The site on acylphosphatase posed a mixed chemical problem: a binder had to cover an exposed aromatic ring, accommodate the charged side chains nearby, and satisfy backbone groups that would otherwise bond to water. The binder here was a nanobody, numbered sequentially along its chain rather than by an antibody scheme. All structures and effects on binding were computed, and none was checked by experiment.

Target sequence: MRDEGTRRVRVLVSGQVQGVFFRATCAHEAEDAGVSGWVRNRSDGRVEAVFEGRPPAVAHMVAWMRHGPPEARVDAVAVSEEPAVEEPAAEAAPGGRSPSRPGTRAASEPAAGAHGFVVLR

Starting nanobody: QVQLVESGGGLVQAGGSLRLSCAASRRIDDDDLVAWFRQAPGKEREFVAKITWGDGSTTYGDSVKGRFTISRDNAEYLVYLQMDSLKPEDTAVYYCAAEFELYLGGYLRAYLYWGQGTQVTVSS

Structure prediction before any mutation:
């Protein structure tokens, strides 16, 4: 059974999703929902995000990602469940941020100040 | 914080032209995105045009392509929307918006800022 405390998902969206304020709008929505994680533009044209938080808030973010901001056209959404991870909220890892300690470094920090939703480059 | 101020709206006859301006209160960096949106009463906000600051690349909404032109003044951090061949359907409040990447407390974040809007009314 899933723990009610924390859910983590990875979402990849395809379509006309870059250059349409997806990252900033996603971050705003995540902050309003109390969800931690990050969003980035991928070099393959997709937008990738990780959401971590209470299951209903994460579900809200997944639903939001299926449409994105009004300027976006979302053609496909891939959602993957991941084990919840306790990592620093500030996983701003430009250029080479990789999993830190054996699979645990640099994830969003779930703890006090829990509204660490950031952009990766 | 950051402010965006639109100007240039007004009343114009169908077939006419207007030029909107948007002034940003901070420098706009190469990766920043600036765009125009519009919202008519009772409708959802609609994308009009965007420009990526560094390379000047532009994209337009289908309803305005060929009629509207977005451009920029790099030195003054100004963005323009030249609107030609205006139709009554173009009547809306036009908003300037910008996505900036800013460091806050050592972390990179993206913020979308909106101007107050400027009214464009196109009469038959």
């Amino acid at each position: 059974m899933r723990d009610e405390g924390t859910r983590r998902v990875r979402v990849l969206v395809s379509g006309q999703v870059q250059g349409v304020f997806f990252r900033a709008t996603c971050a705003h929505e995540a902050e309003d929902a109390g969800v931690s994680g990050w969003v980035r533009n991928r070099s393959d044209g997709r937008v990738e995000a990780v959401f971590e938080g209470r299951p209903p808030a994460v579900a809200h973010m997944v639903a939001w990602m299926r449409h994105g901001p009004p300027e976006a056209r979302v053609d496909a959404v891939a959602v993957s469940e991941e084990p919840a991870v306790e990592e620093p909220a500030a996983e701003a890892a430009p250029g080479g941020r990789s999993p830190s300690r054996p699979g645990t470094r640099a994830a969003s920090e779930p703890a006090a100040g829990a509204h660490g939703f950031v952009v990766l480059r | 914080q950051v402010q965006l101020v639109e100007s240039g709206g007004g009343l114009v006859q169908a077939g006419g032209s207007l030029r909107l301006s948007c002034a940003a209160s901070r420098r706009i960096d190469d990766d920043d995105l600036v765009a125009w949106f519009r919202q008519a009463p009772g409708k959802e906000r609609e994308f009009v045009a965007k420009i990526t600051w560094g390379d000047g690349s532009t994209t337009y909404g289908d309803s305005v392509k060929g009629r509207f032109t977005i451009s920029r003044d790099n030195a003054e951090y100004l963005v323009y929307l030249q609107m030609d061949s205006l139709k009554p359907e173009d009547t809306a409040v036009y908003y300037c918006a910008a996505e900036f990447e800013l460091y806050l407390g050592g972390y990179l974040r993206a913020y979308l800022y909106w101007g107050q809007g400027t009214q464009v009314t196109v009469s038959s």

In the starting model, binder residues L33, A35, F37, A97, E99 and L112 surrounded the target's F21. The binder's CDR3 loop also met the helix bearing target R23 and A24 and ran alongside the target strand from F117 to V119. Each round made substitutions in the running best, initially this design.

## Round 1: Y107R+Y111K

In CDR3, Y107 lay against target V118, while Y111 only grazed target A24. If tested, Y107R+Y111K should come out far behind the running best. The model could not place the variant confidently, so nothing showed how either new positive charge was received.

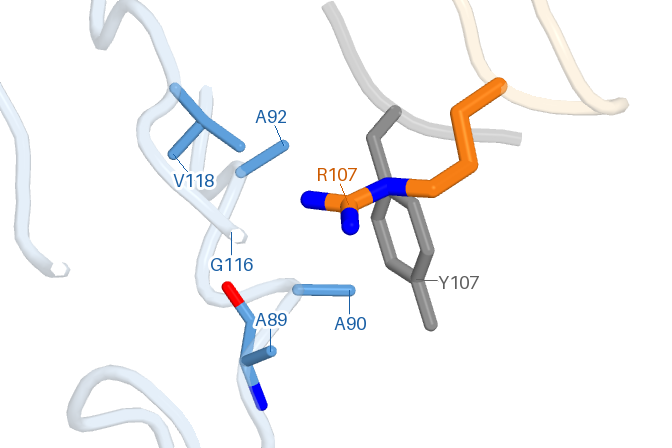
Y107R is overlaid on the earlier pose near target G116 and V118, with the old side chain gray, the new one orange and target residues blue. Dashes in these pictures mark polar contacts in a single prediction; the description keeps to bonds found in a majority of the models.

## Round 2: A97I+E99D+Y107Q

A97 touched target F21 and Y107 touched target V118. E99 packed against target F21 and A24, formed a salt bridge with R23 and hydrogen-bonded to the A24 backbone. The predicted comparison with the running best was far worse, and no reliable pose emerged. Aspartate may have been too short to do glutamate's work, or isoleucine may have crowded the ring.

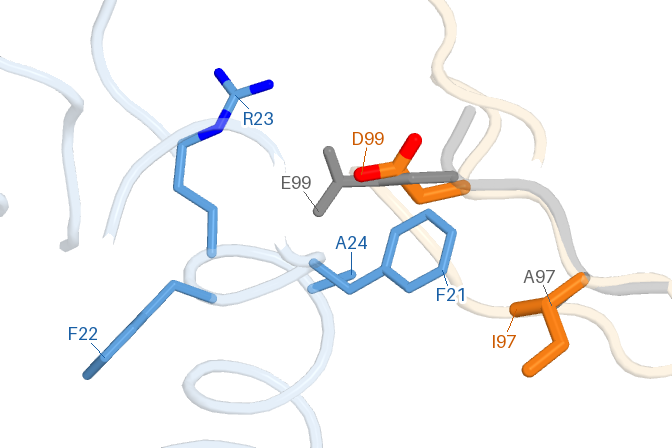
E99D and A97I are overlaid on the earlier pose beside target F21, R23 and A24.

## Round 3: Y107T+R109K

Y107 rested on target V118, and R109 paired with target E31 and hydrogen-bonded to the target's F117 backbone. Carrying Y107T+R109K, the binder was predicted to bind far worse, and its placement was uncertain. Lysine preserved the charge, so threonine's short reach was a plausible, unproven cause.

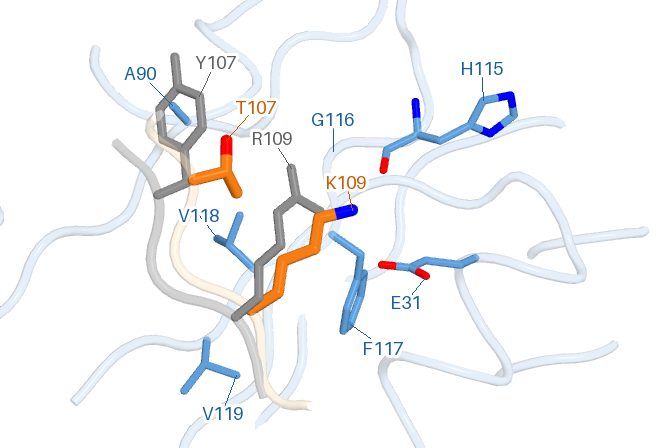
R109K and Y107T are overlaid on the earlier pose near target E31, F117 and V118.

## Round 4: L33P+E99W+L112I

L33 in CDR1 and E99 and L112 in CDR3 all touched target F21, with L33 also covering target G19. Relative to the running best, the variant was expected to bind far worse. It had no dependable pose. Proline restricts the backbone and tryptophan cannot replace a salt bridge, so several explanations were open.

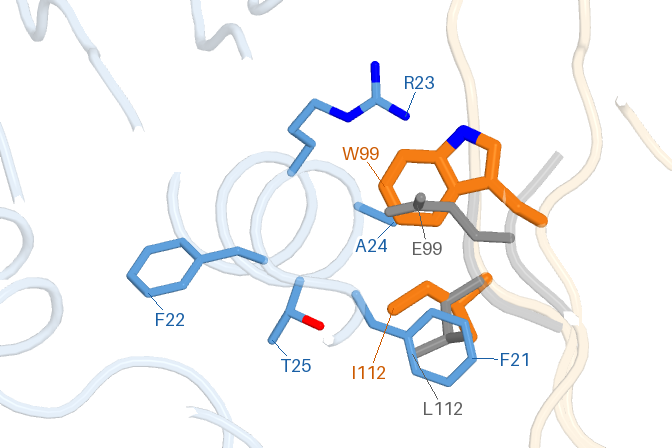
E99W and L112I are overlaid on the earlier pose beside target F21 through T25.

## Round 5: E101L+Y107R+R109K

E101 formed salt bridges with target R23 and R121, Y107 touched target V118, and R109 engaged target E31 and F117. The prediction was that this variant may well bind more tightly, and it became the running best.

L101 gave up the salt bridges and packed against target R23. R107 lay along target H115, G116 and V118 and hydrogen-bonded to the H115 backbone, while K109 kept its predecessor's interactions. Binder E99 added packing and a backbone hydrogen bond with target R23, though A35 slipped off target F21. Exposed salt bridges often contribute little, so trading them for closer packing may have paid. No single substitution could be credited, and Y107R and R109K had each fared badly with other partners.

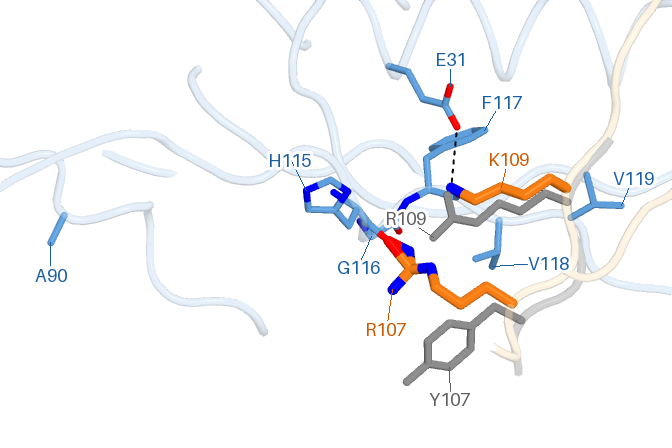
R109K and Y107R are shown with target E31 and H115 through V119.

## Round 6: A35V+E99S

A35 in CDR1 now only brushed target F21, whereas E99 engaged target F21, R23 and A24. In a test, A35V+E99S would be expected to trail the running best by a wide margin. Its pose was unresolved. Serine lacks glutamate's reach and charge, which probably mattered, although valine could also have crowded the site.

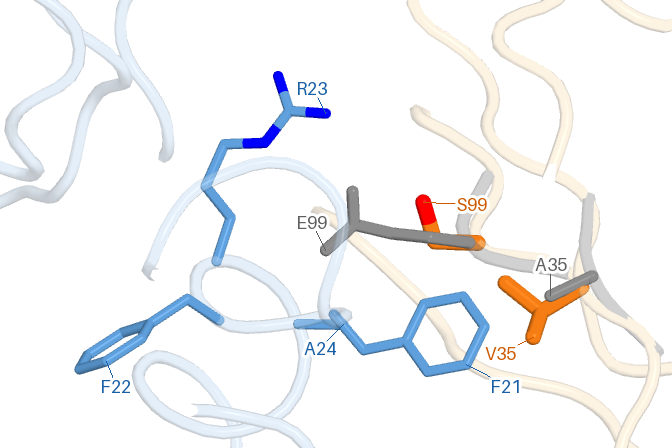
E99S and A35V are overlaid on the earlier pose near target F21, R23 and A24.

## Round 7: D31G+L33D

In CDR1, D31 made a backbone hydrogen bond to target R23 and a salt bridge with target R121, and L33 covered target G19 and F21. The computed result was worse than the running best.

G31 kept the backbone bond but lost the salt bridge. D33 paired with target R23 and hydrogen-bonded to the G19 backbone, but left F21. Despite further new contacts, including binder L101 against target R121, the gains apparently did not repay the lost ring packing and the rearranged charges.

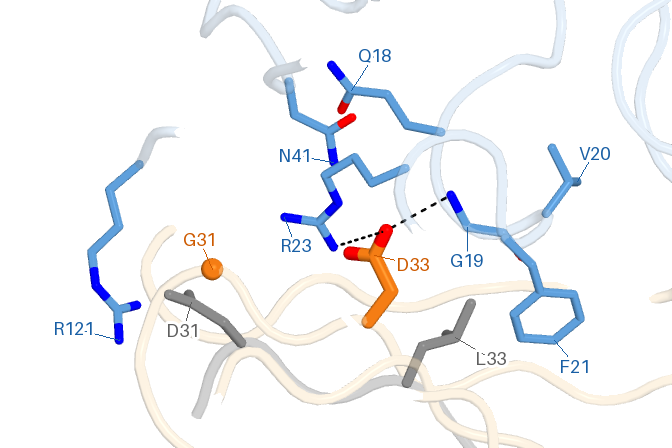
L33D and D31G are shown with target G19, F21, R23 and R121.

## Round 8: Y111A+L112W

Y111 skimmed target A24, and L112 sat against target F21. With Y111A+L112W, the binder was modelled as binding far worse, with no trustworthy pose. Tryptophan may have been too large for the space beside the ring, though alanine's effect could not be separated.

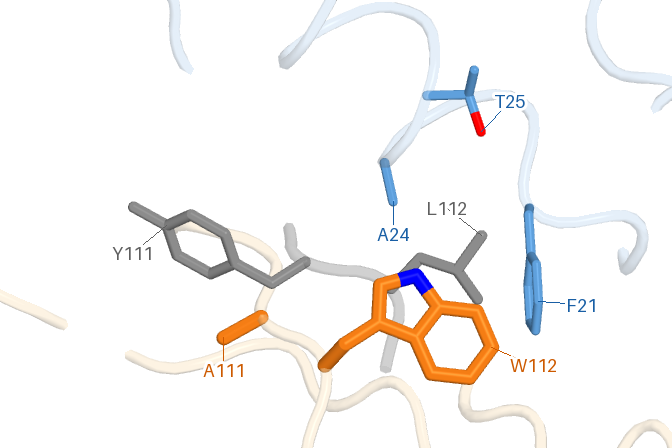
L112W and Y111A are shown near target F21, A24 and T25.

## Round 9: L101I+L108T

L101 packed on target R23. L108 bonded backbone to backbone with target V119 and lay against V119 and R121. Relative to the running best, predicted binding was far weaker, and the binder's position was undetermined. Both replacements branch close to the backbone, which may have disturbed the loop's fit, and threonine also offers less nonpolar surface.

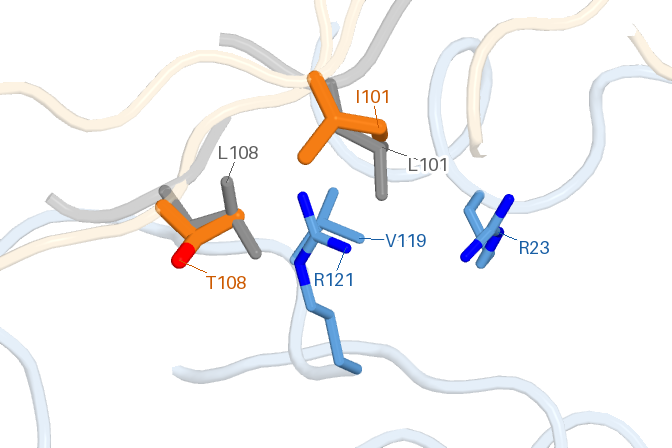
L108T and L101I are shown near target R23, V119 and R121.

## Round 10: D31E+L33Y+L112Y

D31 engaged target R23 and R121, while L33 and L112 both touched target F21. By the prediction, this variant may well bind far less tightly than the running best.

Both tyrosines still met F21. Y33 added hydrogen bonds to the target backbone at V20 and F21, and Y112 reached target A24 and T25. However, the binder's new glutamate touched target R121 without a salt bridge. Binder E99 and K109 lost their hydrogen bonds to target R23 and F117, respectively, and L108 left target R121. The larger side chains may have pushed CDR3 out of its seat.

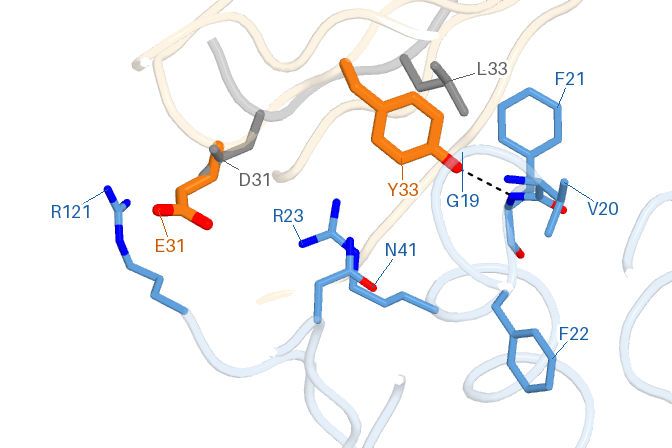
L33Y and D31E are shown with target V20, F21, R23 and R121.

## Round 11: D31F+R107Y

D31 paired with target R121, and R107 lay along target H115, G116 and V118. If tested, D31F+R107Y should fall far short of the running best. No convincing pose was found. Tyrosine had been accommodated in the starting design, so suspicion fell on the lost CDR1 charge, although giving up arginine's contacts could have contributed.

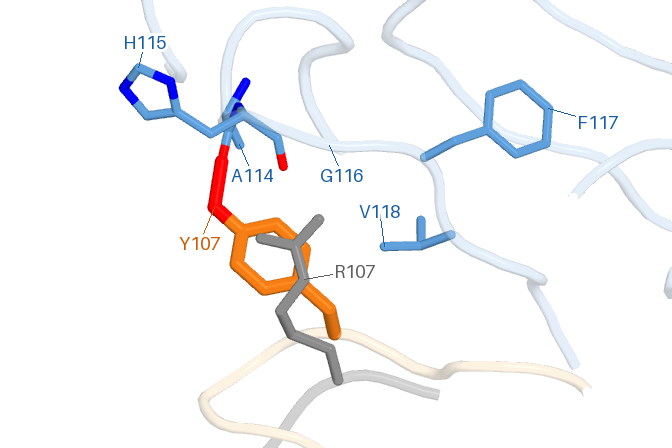
R107Y is shown near target H115, G116 and V118.

## Round 12: L33H+L101Y

L33 covered target G19 and F21, and L101 rested on target R23. The computed comparison was far worse, and the model did not settle on a binding mode. Either rigid, partly polar ring might have fitted poorly where leucine had packed.

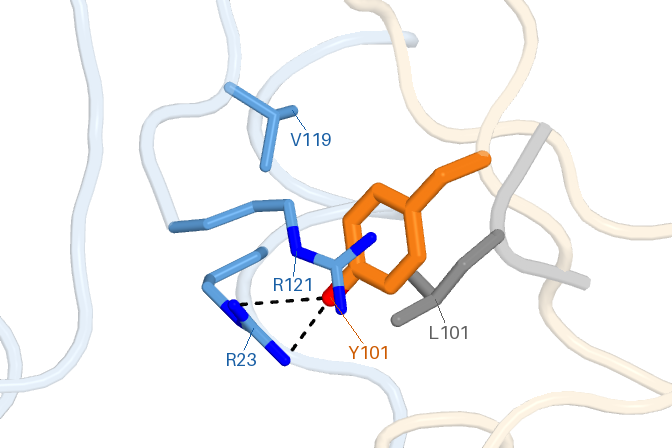
L101Y is shown near target R23, V119 and R121.

## Round 13: L102F+Y111K

In CDR3, L102 made no persistent target contact, and Y111 only grazed target A24. Carrying L102F+Y111K, the binder was predicted to bind better, and it became the running best.

F102 likewise stayed off the target, and K111 remained marginal. Binder A35 regained target F21, while K109 lost its salt bridge with target E31. These contacts did not explain the gain, and an indirect effect on loop shape was only a guess. Y111K and Y107R, unfavorable together in round 1, now coexisted, suggesting that their surroundings mattered.

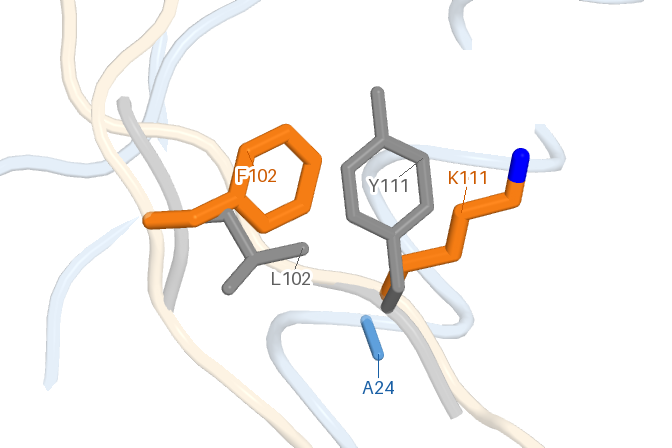
Y111K and L102F are shown with target A24.

## Round 14: L33S+L108V+K111R

L33 packed on target G19 and F21, L108 on target V119 and R121, and K111 scarcely reached target A24. Relative to the running best, the variant was expected to bind far worse, and it could not be positioned reliably. Shortening both leucines probably removed useful packing from separate parts of the site.

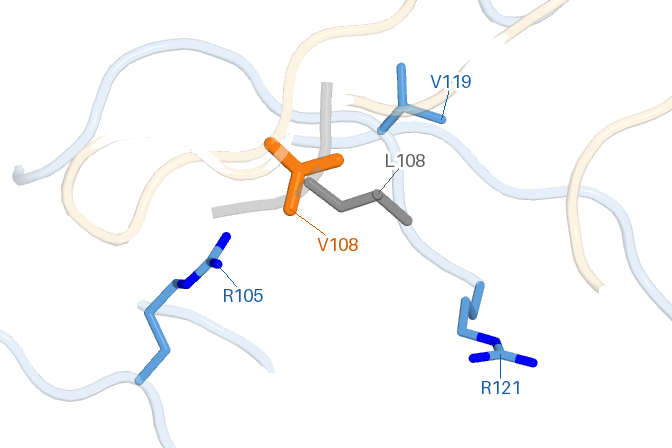
L108V is shown near target R105, V119 and R121.

## Round 15: A35Y+K50Y+Y103D

A35 touched target F21, K50 in CDR2 hydrogen-bonded to the target's G19 backbone, and Y103 in CDR3 brushed target R121. The prediction suggested far weaker binding than the running best, without a credible pose. Tyrosine may have overfilled alanine's space, and the loss of lysine's hydrogen bond was another possible cost.

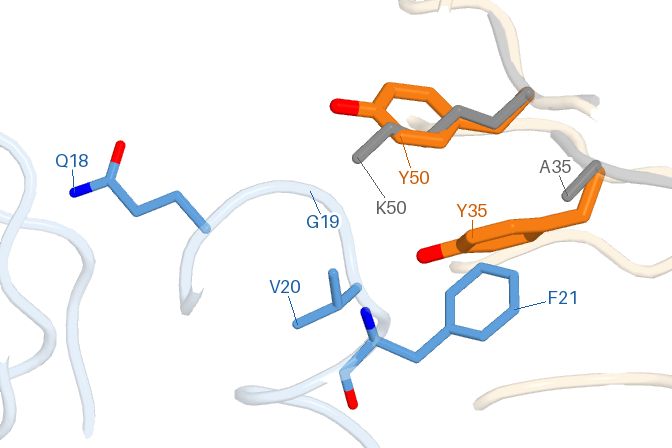
K50Y and A35Y are overlaid on the earlier pose beside target Q18 through F21.

## Round 16: A35L+L112E

A35 and L112 both lay against target F21. If tested, A35L+L112E should come out far behind the running best. The pose was again uncertain. Burying a carboxylate against a phenyl ring is costly, and the added bulk at binder position 35 may have compounded that.

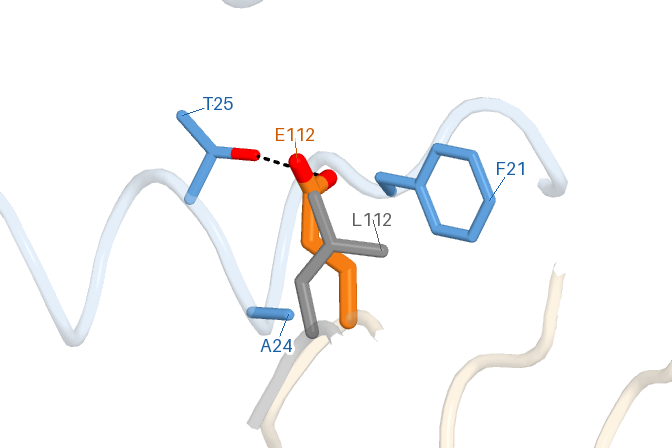
L112E is shown near target F21, A24 and T25.

## What the predictions favored

The best design overall came from round 13 and carried E101L+L102F+Y107R+R109K+Y111K. It was predicted to bind far better than the start, although its modelled interface was only moderately confident.

Final nanobody: QVQLVESGGGLVQAGGSLRLSCAASRRIDDDDLVAWFRQAPGKEREFVAKITWGDGSTTYGDSVKGRFTISRDNAEYLVYLQMDSLKPEDTAVYYCAAEFLFYLGGRLKAKLYWGQGTQVTVSS

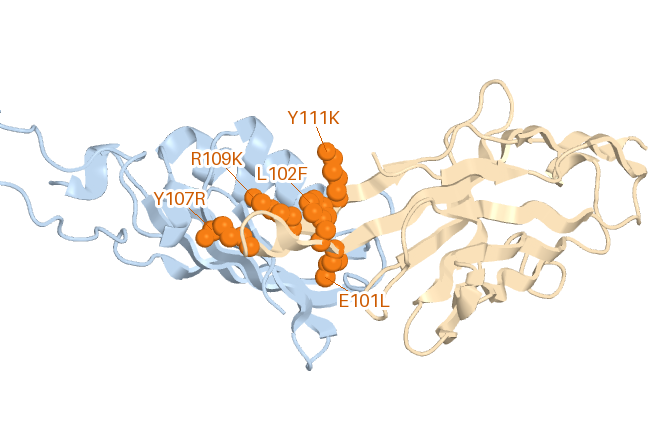
The final complex is shown with the target pale blue, the binder pale orange and the side chains that differ from the start as orange spheres.

The predictions favored a snug nonpolar pocket for target F21, built from the binder's small A35 and A97, leucines at 33 and 112, and framework F37. Around target R23, they favored acidic binder residues D31 and E99, with leucine packing at 101. D31 also paired with target R121, and binder K50 held the target's G19 backbone.

Along the target strand, the preferred binder arrangement was leucine at 108, bonded through its backbone to target V119, between long basic residues: R107 against target H115 and V118, and K109 reaching the F117 backbone. A salt bridge to target E31 appeared dispensable. Binder F102 and K111 helped as a pair, for reasons unknown.

The patterns to avoid were bulkier or polar replacements around target F21, replacing binder D31 or E99, and shortening binder L108. Since substitutions always came in groups, these were inferences from combinations, and extra contacts alone did not ensure better predicted binding.